# Designing a minibinder against a bAvd-like domain-containing protein

The surface covered by this 64-residue minibinder is a mostly helical face of a bAvd-like domain-containing protein, together with a loop near the target's N-terminus. It mixes hydrophobic side chains with amides and several positive charges.

Target sequence: METEKPKYILLEKTKSLYTMLQPHLDQFPKTAKFTLRARIENTLLDVIKALITQNYAHTDDERKKYVLEAIANAHLLRVLLQQAIIFRYIPYTHGQEIFGLTNQITAIATARYKNLAGEKNEIPPEQDICEMQAIPTQTNEIPAAKNEAISK

Starting binder: SIEEMIKDTESDIKFYTQQIKKIMENGVDVNDDDAVSDAIAGIKFSKEQIKNLGIRLKLLKQLL

The two are predicted to dock like this:
């Protein structure tokens, strides 16, 4: 019943992306295994490392640094995954879930960065980049007065 | 084809709907600011994607 504490969503989604990618990376041609495949895998592991490392930071400023590093690597990861789609190493239909999860990870990390910066900081540079590269974005606005998204 | 685009859009809506359900099933420690922030941001992102995909779906169906 209360066997385990809720998992951190950001890290869980990043680990899920790693698992989701493995069968696709296995289908890369041999010539790409030490270049694009390795870059994708290492960049995703760098996101995971930064997210874990920020848990050990002593200050919010240090945490902000590692969260920003995770955001930057998530953006690089998206660029590398776009190349994999272009080269047809990943089928376009499977790419949509992969990008959906990648963009979600970036959005969650950006929100954590914003909270560490005190919300009054309007311009986390990475937040702008993150939001522009998602599927057709618009305002990530507030769950209005309904308040149901969390409490349910 | 437009039919394929409709199928893809519906599939994406399902994907984001499932992401919201996973977050709600995971629960959250309300005293943990990181957990609360992650849950809010994740639900907000997925709701926005569903909204945009719904608009796209409506437009695609009008082209049939």
């Amino acid at each position: 019943m209360e066997t385990e504490k809720p998992k951190y969503i950001l890290l869980e989604k990043t680990k899920s992306l790693y698992t989701m990618l493995q069968p696709h990376l296995d289908q890369f041609p041999k010539t790409a295994k030490f270049t694009l495949r390795a870059r994708i895998e290492n960049t995703l592991l760098d996101v995971i490392k930064a997210l874990i490392t920020q848990n050990y930071a002593h200050t919010d400023d240090e945490r902000k640094k590692y969260v920003l590093e995770a955001i930057a690597n998530a953006h690089l990861l998206r660029v590398l995954l776009q190349q994999a789609i272009i080269f047809r190493y990943i089928p376009y239909t499977h790419g949509q879930e992969i990008f959906g999860l990648t963009n979600q990870i970036t959005a969650i990390a950006t929100a954590r960065y914003k909270n560490l910066a005190g919300e009054k900081n309007e311009i986390p540079p990475e937040q702008d980049i993150c939001e522009m590269q998602a599927i057709p974005t618009q305002t990530n606005e507030i769950p209005a007065a309904k308040n149901e998204a969390i409490s349910k | 084809s437009i039919e394929e685009m409709i199928k893809d859009t519906e599939s994406d809506i399902k994907f984001y709907t499932q992401q919201i359900k996973k977050i709600m099933e995971n629960g959250v420690d309300v005293n943990d600011d990181d957990a609360v922030s992650d849950a809010i941001a994740g639900i907000k992102f997925s709701k926005e994607q569903i909204k945009n995909l719904g608009i796209r779906l409506k437009l695609l169906k009008q082209l049939l």

Initially, the binder's first helix lay against target Ile9, Lys13, Glu97 and Gly100. Its connecting loop met target Tyr8, and its second helix reached Arg63, Arg112 and the stretch from Asn103 to Ile108. All structures and outcomes here are computed estimates, and confirming them would take experiments.

## Round 1: F15Y+D38K

F15Y+D38K ranked far below the starting design. Binder Phe15 had rested on target Glu97 and Gly100, while Asp38 had paired with target Arg112 and hydrogen-bonded to the Leu10 backbone. The variant had no reliable pose. Lysine beside Arg112 suggests repulsion, though either mutation could have contributed.

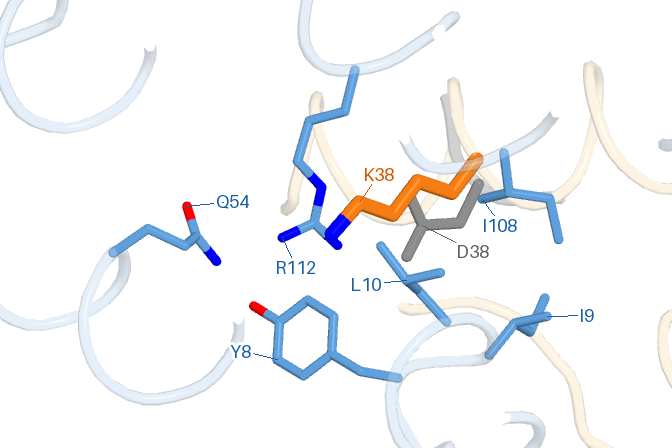
D38K on the earlier pose near target Leu10 and Arg112, with the old side chain gray, the new one orange and target residues blue. The close-ups each come from a single predicted structure, whose polar contacts are dashed; the text goes by what most predictions agree on, which may be fewer bonds.

## Round 2: K22E+D33K

With K22E+D33K, computed binding went up sharply, and this became the best design so far. Neither position, one on each binder helix, held a steady target contact before or after. The binder shifted, bringing Phe15 against target Leu101, Ala35 against Tyr8 and Gln19 into a hydrogen bond with Gln104. The effect looks indirect, and neither mutation can be credited alone.

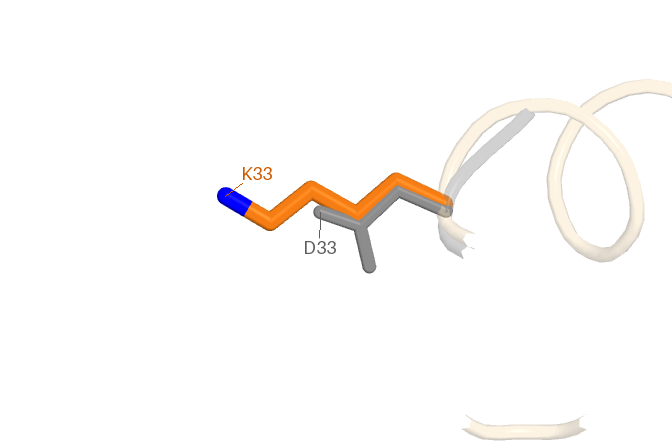
D33K on the new pose, with no target residue near enough to draw.

## Round 3: F15Y+L59H

F15Y+L59H ranked about level with the best design so far and was not kept. Binder Phe15 had touched target Glu97, Gly100 and Leu101, whereas tyrosine found no steady partner. Position 59 made no lasting contact either way. A new hydrogen bond from binder Asp34 to target Gln54 may have offset the losses.

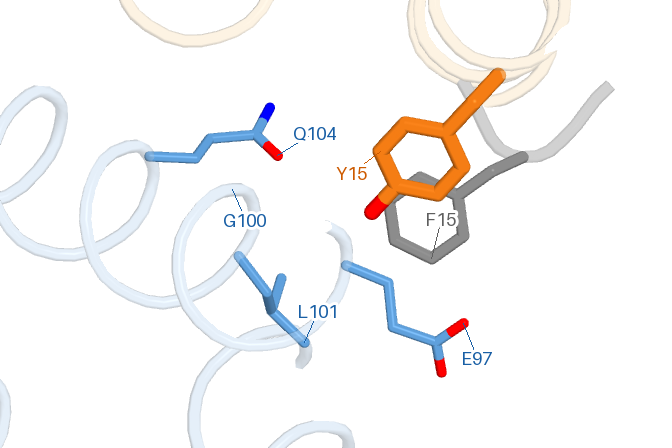
F15Y beside target Glu97, Gly100, Leu101 and Gln104.

## Round 4: S37A+G42P

Computed binding dropped steeply with S37A+G42P. In the binder's second helix, Ser37 had hydrogen-bonded to target Asn115, and Gly42 had grazed Gln104 and Ile108. No convincing complex emerged. Alanine lacks the hydroxyl, but proline disrupting the helix seems the likelier culprit.

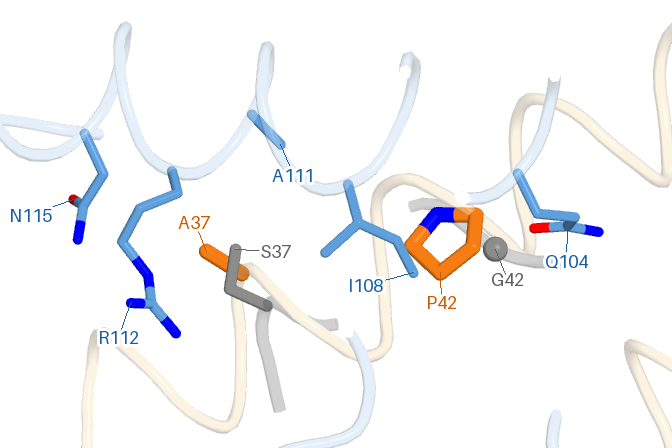
S37A and G42P near target Gln104, Ile108 and Asn115.

## Round 5: I23E+F45L

I23E+F45L scored far below the best design so far. Binder Ile23 had leaned on target Ile9 and Lys13, and glutamate kept the former while forming a salt bridge with the latter. Leu45 met the same target residues as Phe45 (Asn103, Gln104 and Ala107) with a smaller side chain. Reduced hydrophobic surface at either site may have hurt.

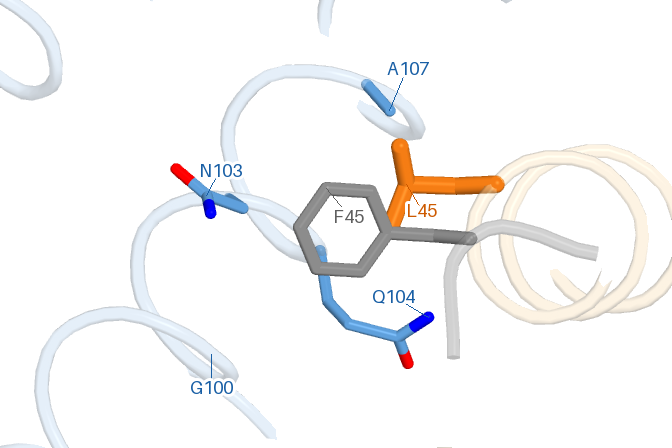
F45L beside target Gly100, Asn103, Gln104 and Ala107.

## Round 6: Q19W

Q19W ranked much lower. Gln19, on the binder's first helix, had hydrogen-bonded to target Lys13 and Gln104. With tryptophan, the binder could not be placed reliably. The bulky ring probably fitted poorly between these polar partners and could not replace the amide's bonding.

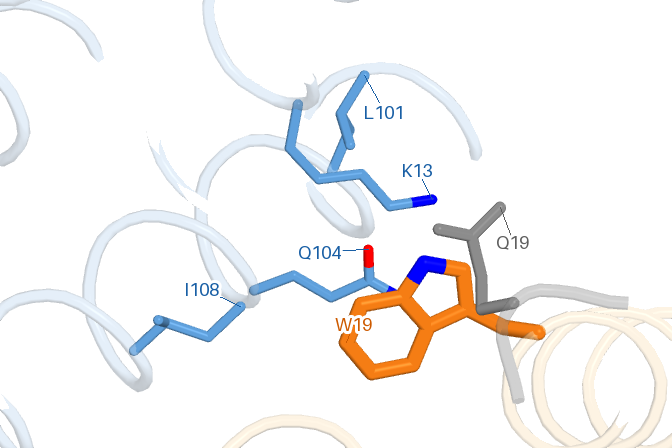
Q19W among target Lys13, Leu101, Gln104 and Ile108.

## Round 7: D32I

D32I sent computed binding far down. In the binder's loop, Asp32 had formed a salt bridge with target Lys7 and a hydrogen bond with Tyr8. Isoleucine touched both but could make neither bond, a likely cause of the drop. The shifted pose also put binder Lys33 near the like charge of target Arg63, although it gained a salt bridge to Asp60.

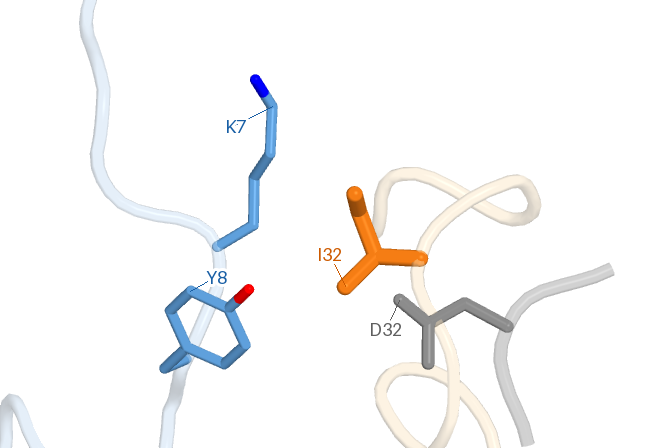
D32I next to target Lys7 and Tyr8.

## Round 8: D32E+A39V

The D32E+A39V variant ranked far lower. Binder Glu32 kept the hydrogen bond to target Tyr8 but lost the Lys7 salt bridge. Ala39 had brushed target Ile9 and Met132, and valine brushed only Ile9. Binder Asp38 also lost its bond to the target's Leu10 backbone. Either larger side chain could have displaced the binder.

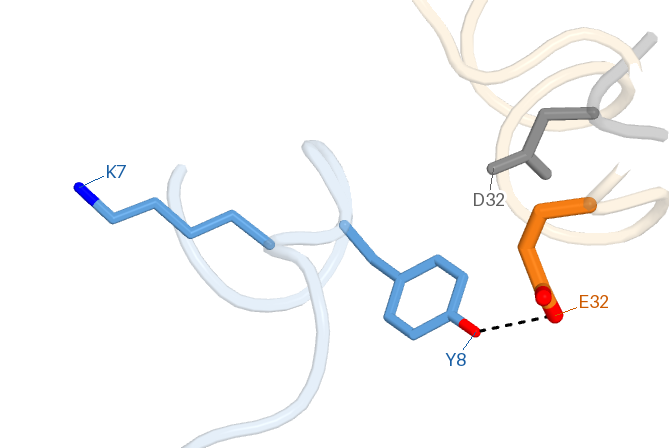
D32E next to target Lys7 and Tyr8.

## Round 9: F45P

For F45P, computed binding fell heavily. Binder Phe45 had lain across target Asn103, Gln104 and Ala107, while proline only skimmed the last two. Losing the ring and straining the second helix probably both mattered, and new contacts elsewhere did not compensate.

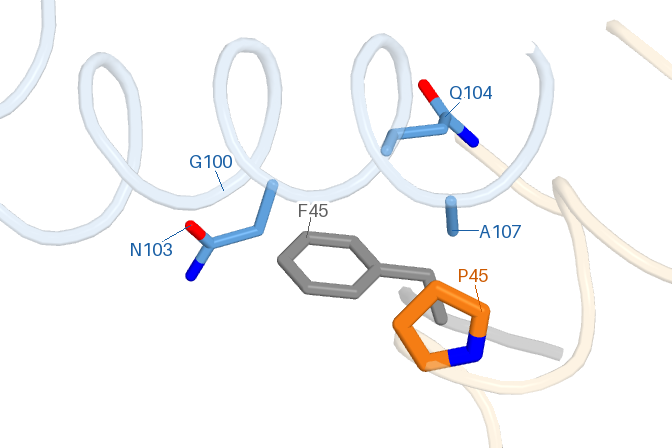
F45P facing target Gly100, Asn103, Gln104 and Ala107.

## Round 10: D38E

D38E scored below the best design so far. Like aspartate, binder Glu38 paired with target Arg112 and bonded to the Leu10 backbone, and it added contacts with Tyr8 and the Ile9 backbone. However, binder Gln19, Asn26 and Asp34 lost contacts as the pose moved. The longer side chain may have improved its own fit at their expense.

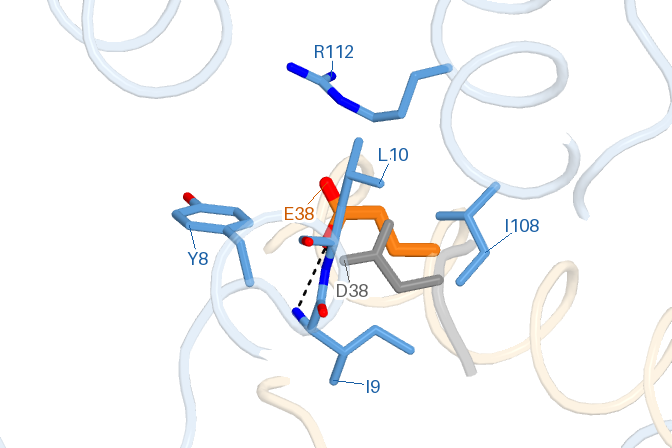
D38E among target Tyr8, Ile9, Leu10, Ile108 and Arg112.

## Round 11: D12S

D12S ranked higher and was carried forward. On the binder's first helix, Asp12 had merely touched target Gln96, whereas serine hydrogen-bonded to it. A small neutral hydroxyl plausibly suits this amide better. Binder Asn26 also gained a bond to the target's Lys7 backbone, although the bonds from Gln19 to target Gln104 and from Ser37 to Asn115 disappeared.

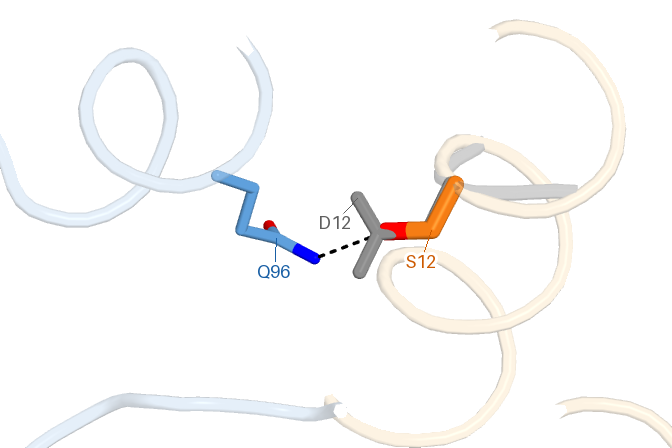
D12S on the new pose beside target Gln96.

## Round 12: S37E+K44V

Computed binding went down a long way with S37E+K44V. Binder Ser37 had been touching target Asn115, and glutamate added a hydrogen bond to it. Lys44 had no steady partner, while valine reached target Ile123. These gains don't explain the result, though valine's weak preference for helices might have contributed.

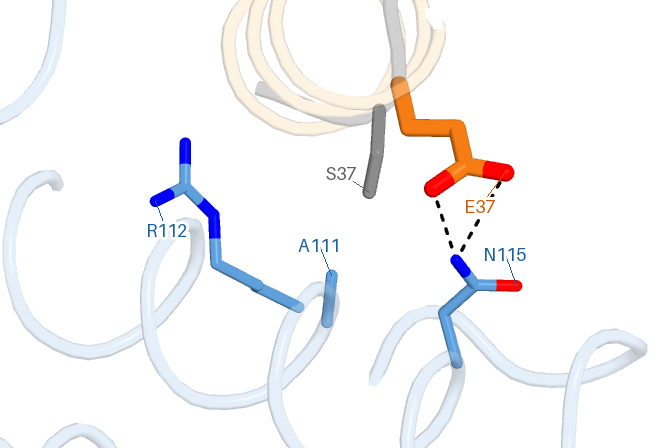
S37E near target Ala111, Arg112 and Asn115.

## Round 13: S46N

S46N scored above the best design so far and replaced it. Both serine and asparagine at this second-helix position hydrogen-bonded to target Gln104. Binder Gln19 regained its own bond to Gln104, while Phe15 left Leu101. The longer amide may have let both helices engage Gln104 together.

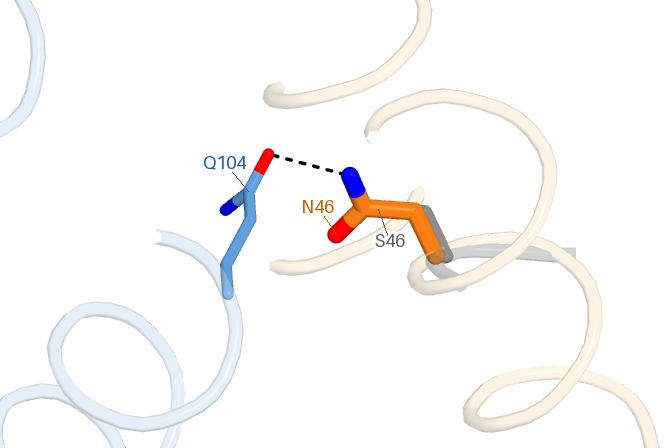
S46N on the new pose beside target Gln104.

## Round 14: I23E

On its own, I23E ranked lower. Binder Glu23 kept isoleucine's contacts with target Ile9 and Lys13 and added a salt bridge to Lys13, but binder Asn26 slipped off Ile9. As in round 5, the charge pair brought no net gain, suggesting that hydrophobic cover of Ile9 matters more.

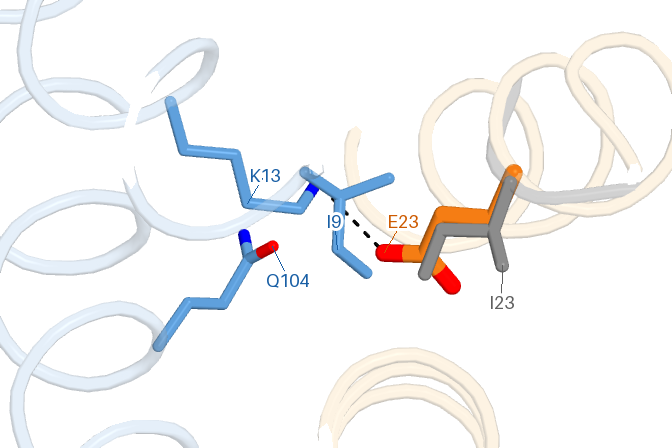
I23E on the new pose near target Ile9, Lys13 and Gln104.

## Round 15: D38N

D38N lowered computed binding greatly. Binder Asn38 still touched target Ile9 and Ile108 but lost aspartate's salt bridge to Arg112. Binder Asp34 switched from target Arg63 to Arg112 without rescuing the design. Since asparagine is nearly the same size, the missing charge is the probable cause.

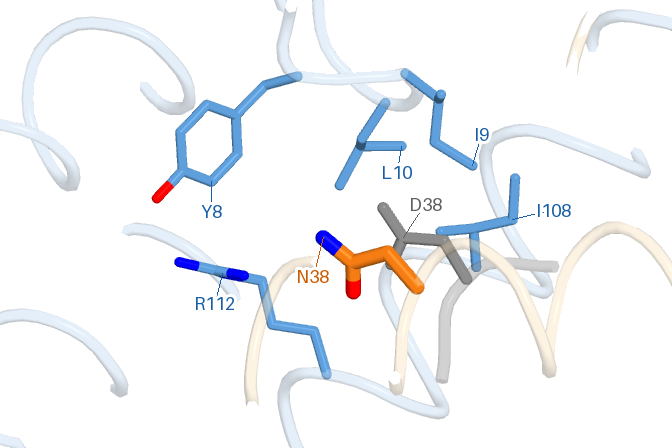
D38N among target Tyr8, Ile9, Leu10, Ile108 and Arg112.

## Round 16: D32N+D38K

D32N+D38K ranked far below the best design so far. Binder Asp32 had hydrogen-bonded to target Tyr8, and Asp38 had paired with Arg112. No dependable pose remained. The mutations were not separated, but lysine's positive charge beside Arg112 is a plausible cause, as in round 1.

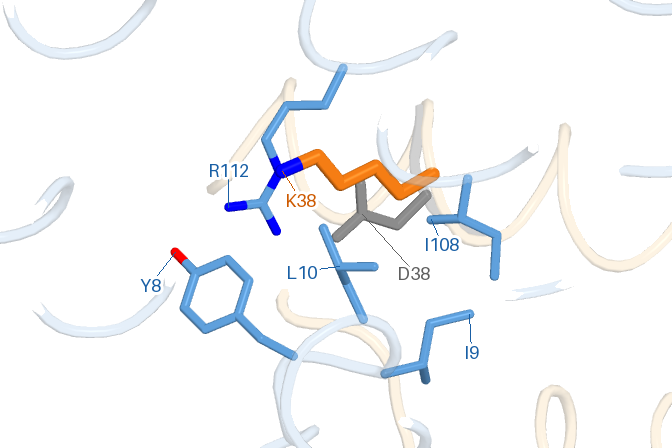
D38K on the earlier pose near target Ile9, Ile108 and Arg112.

## The final design

The overall best came from round 13 and carried D12S+K22E+D33K+S46N. It ranked far above the start, with a confidently predicted interface.

Final binder: SIEEMIKDTESSIKFYTQQIKEIMENGVDVNDKDAVSDAIAGIKFNKEQIKNLGIRLKLLKQLL

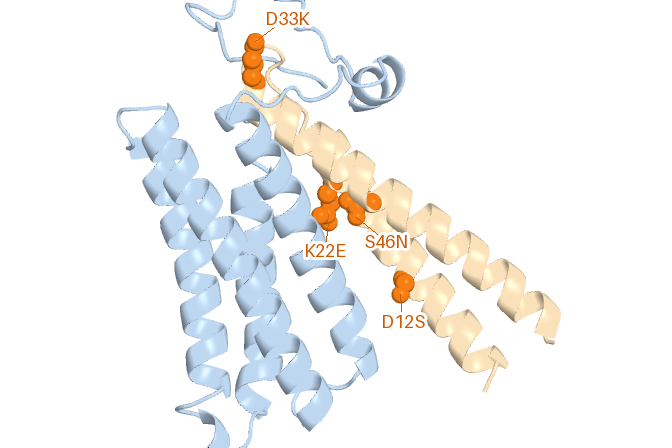
The final complex, with the target pale blue, the binder pale orange and side chains that differ from the start as orange spheres.

## What this target wants

The predictions favor short acids at binder positions 38 and 32, facing target Arg112 and Tyr8. At 38, both charge and length appeared to matter. Binder Asp34 also paired with target Arg63, but was never mutated.

They favor neutral hydrogen-bonding side chains opposite the target's glutamines: binder Ser12 for Gln96, and Gln19 and Asn46 for Gln104, with Gln19 also reaching Lys13. Hydrophobic cover came from binder Ile23 on target Ile9 and Phe45 across Asn103, Gln104 and Ala107, while Phe15 looked less critical. Glu22 and Lys33 are worth keeping as a pair, although their benefit was unexplained.

The predictions argue against a neutral or positive residue at 38, a hydrophobe at 32, a bulky ring at 19, an acid at 23 and proline in the second helix. Extra contacts at a mutated residue did not guarantee better computed binding, so check how the rest of the interface responds.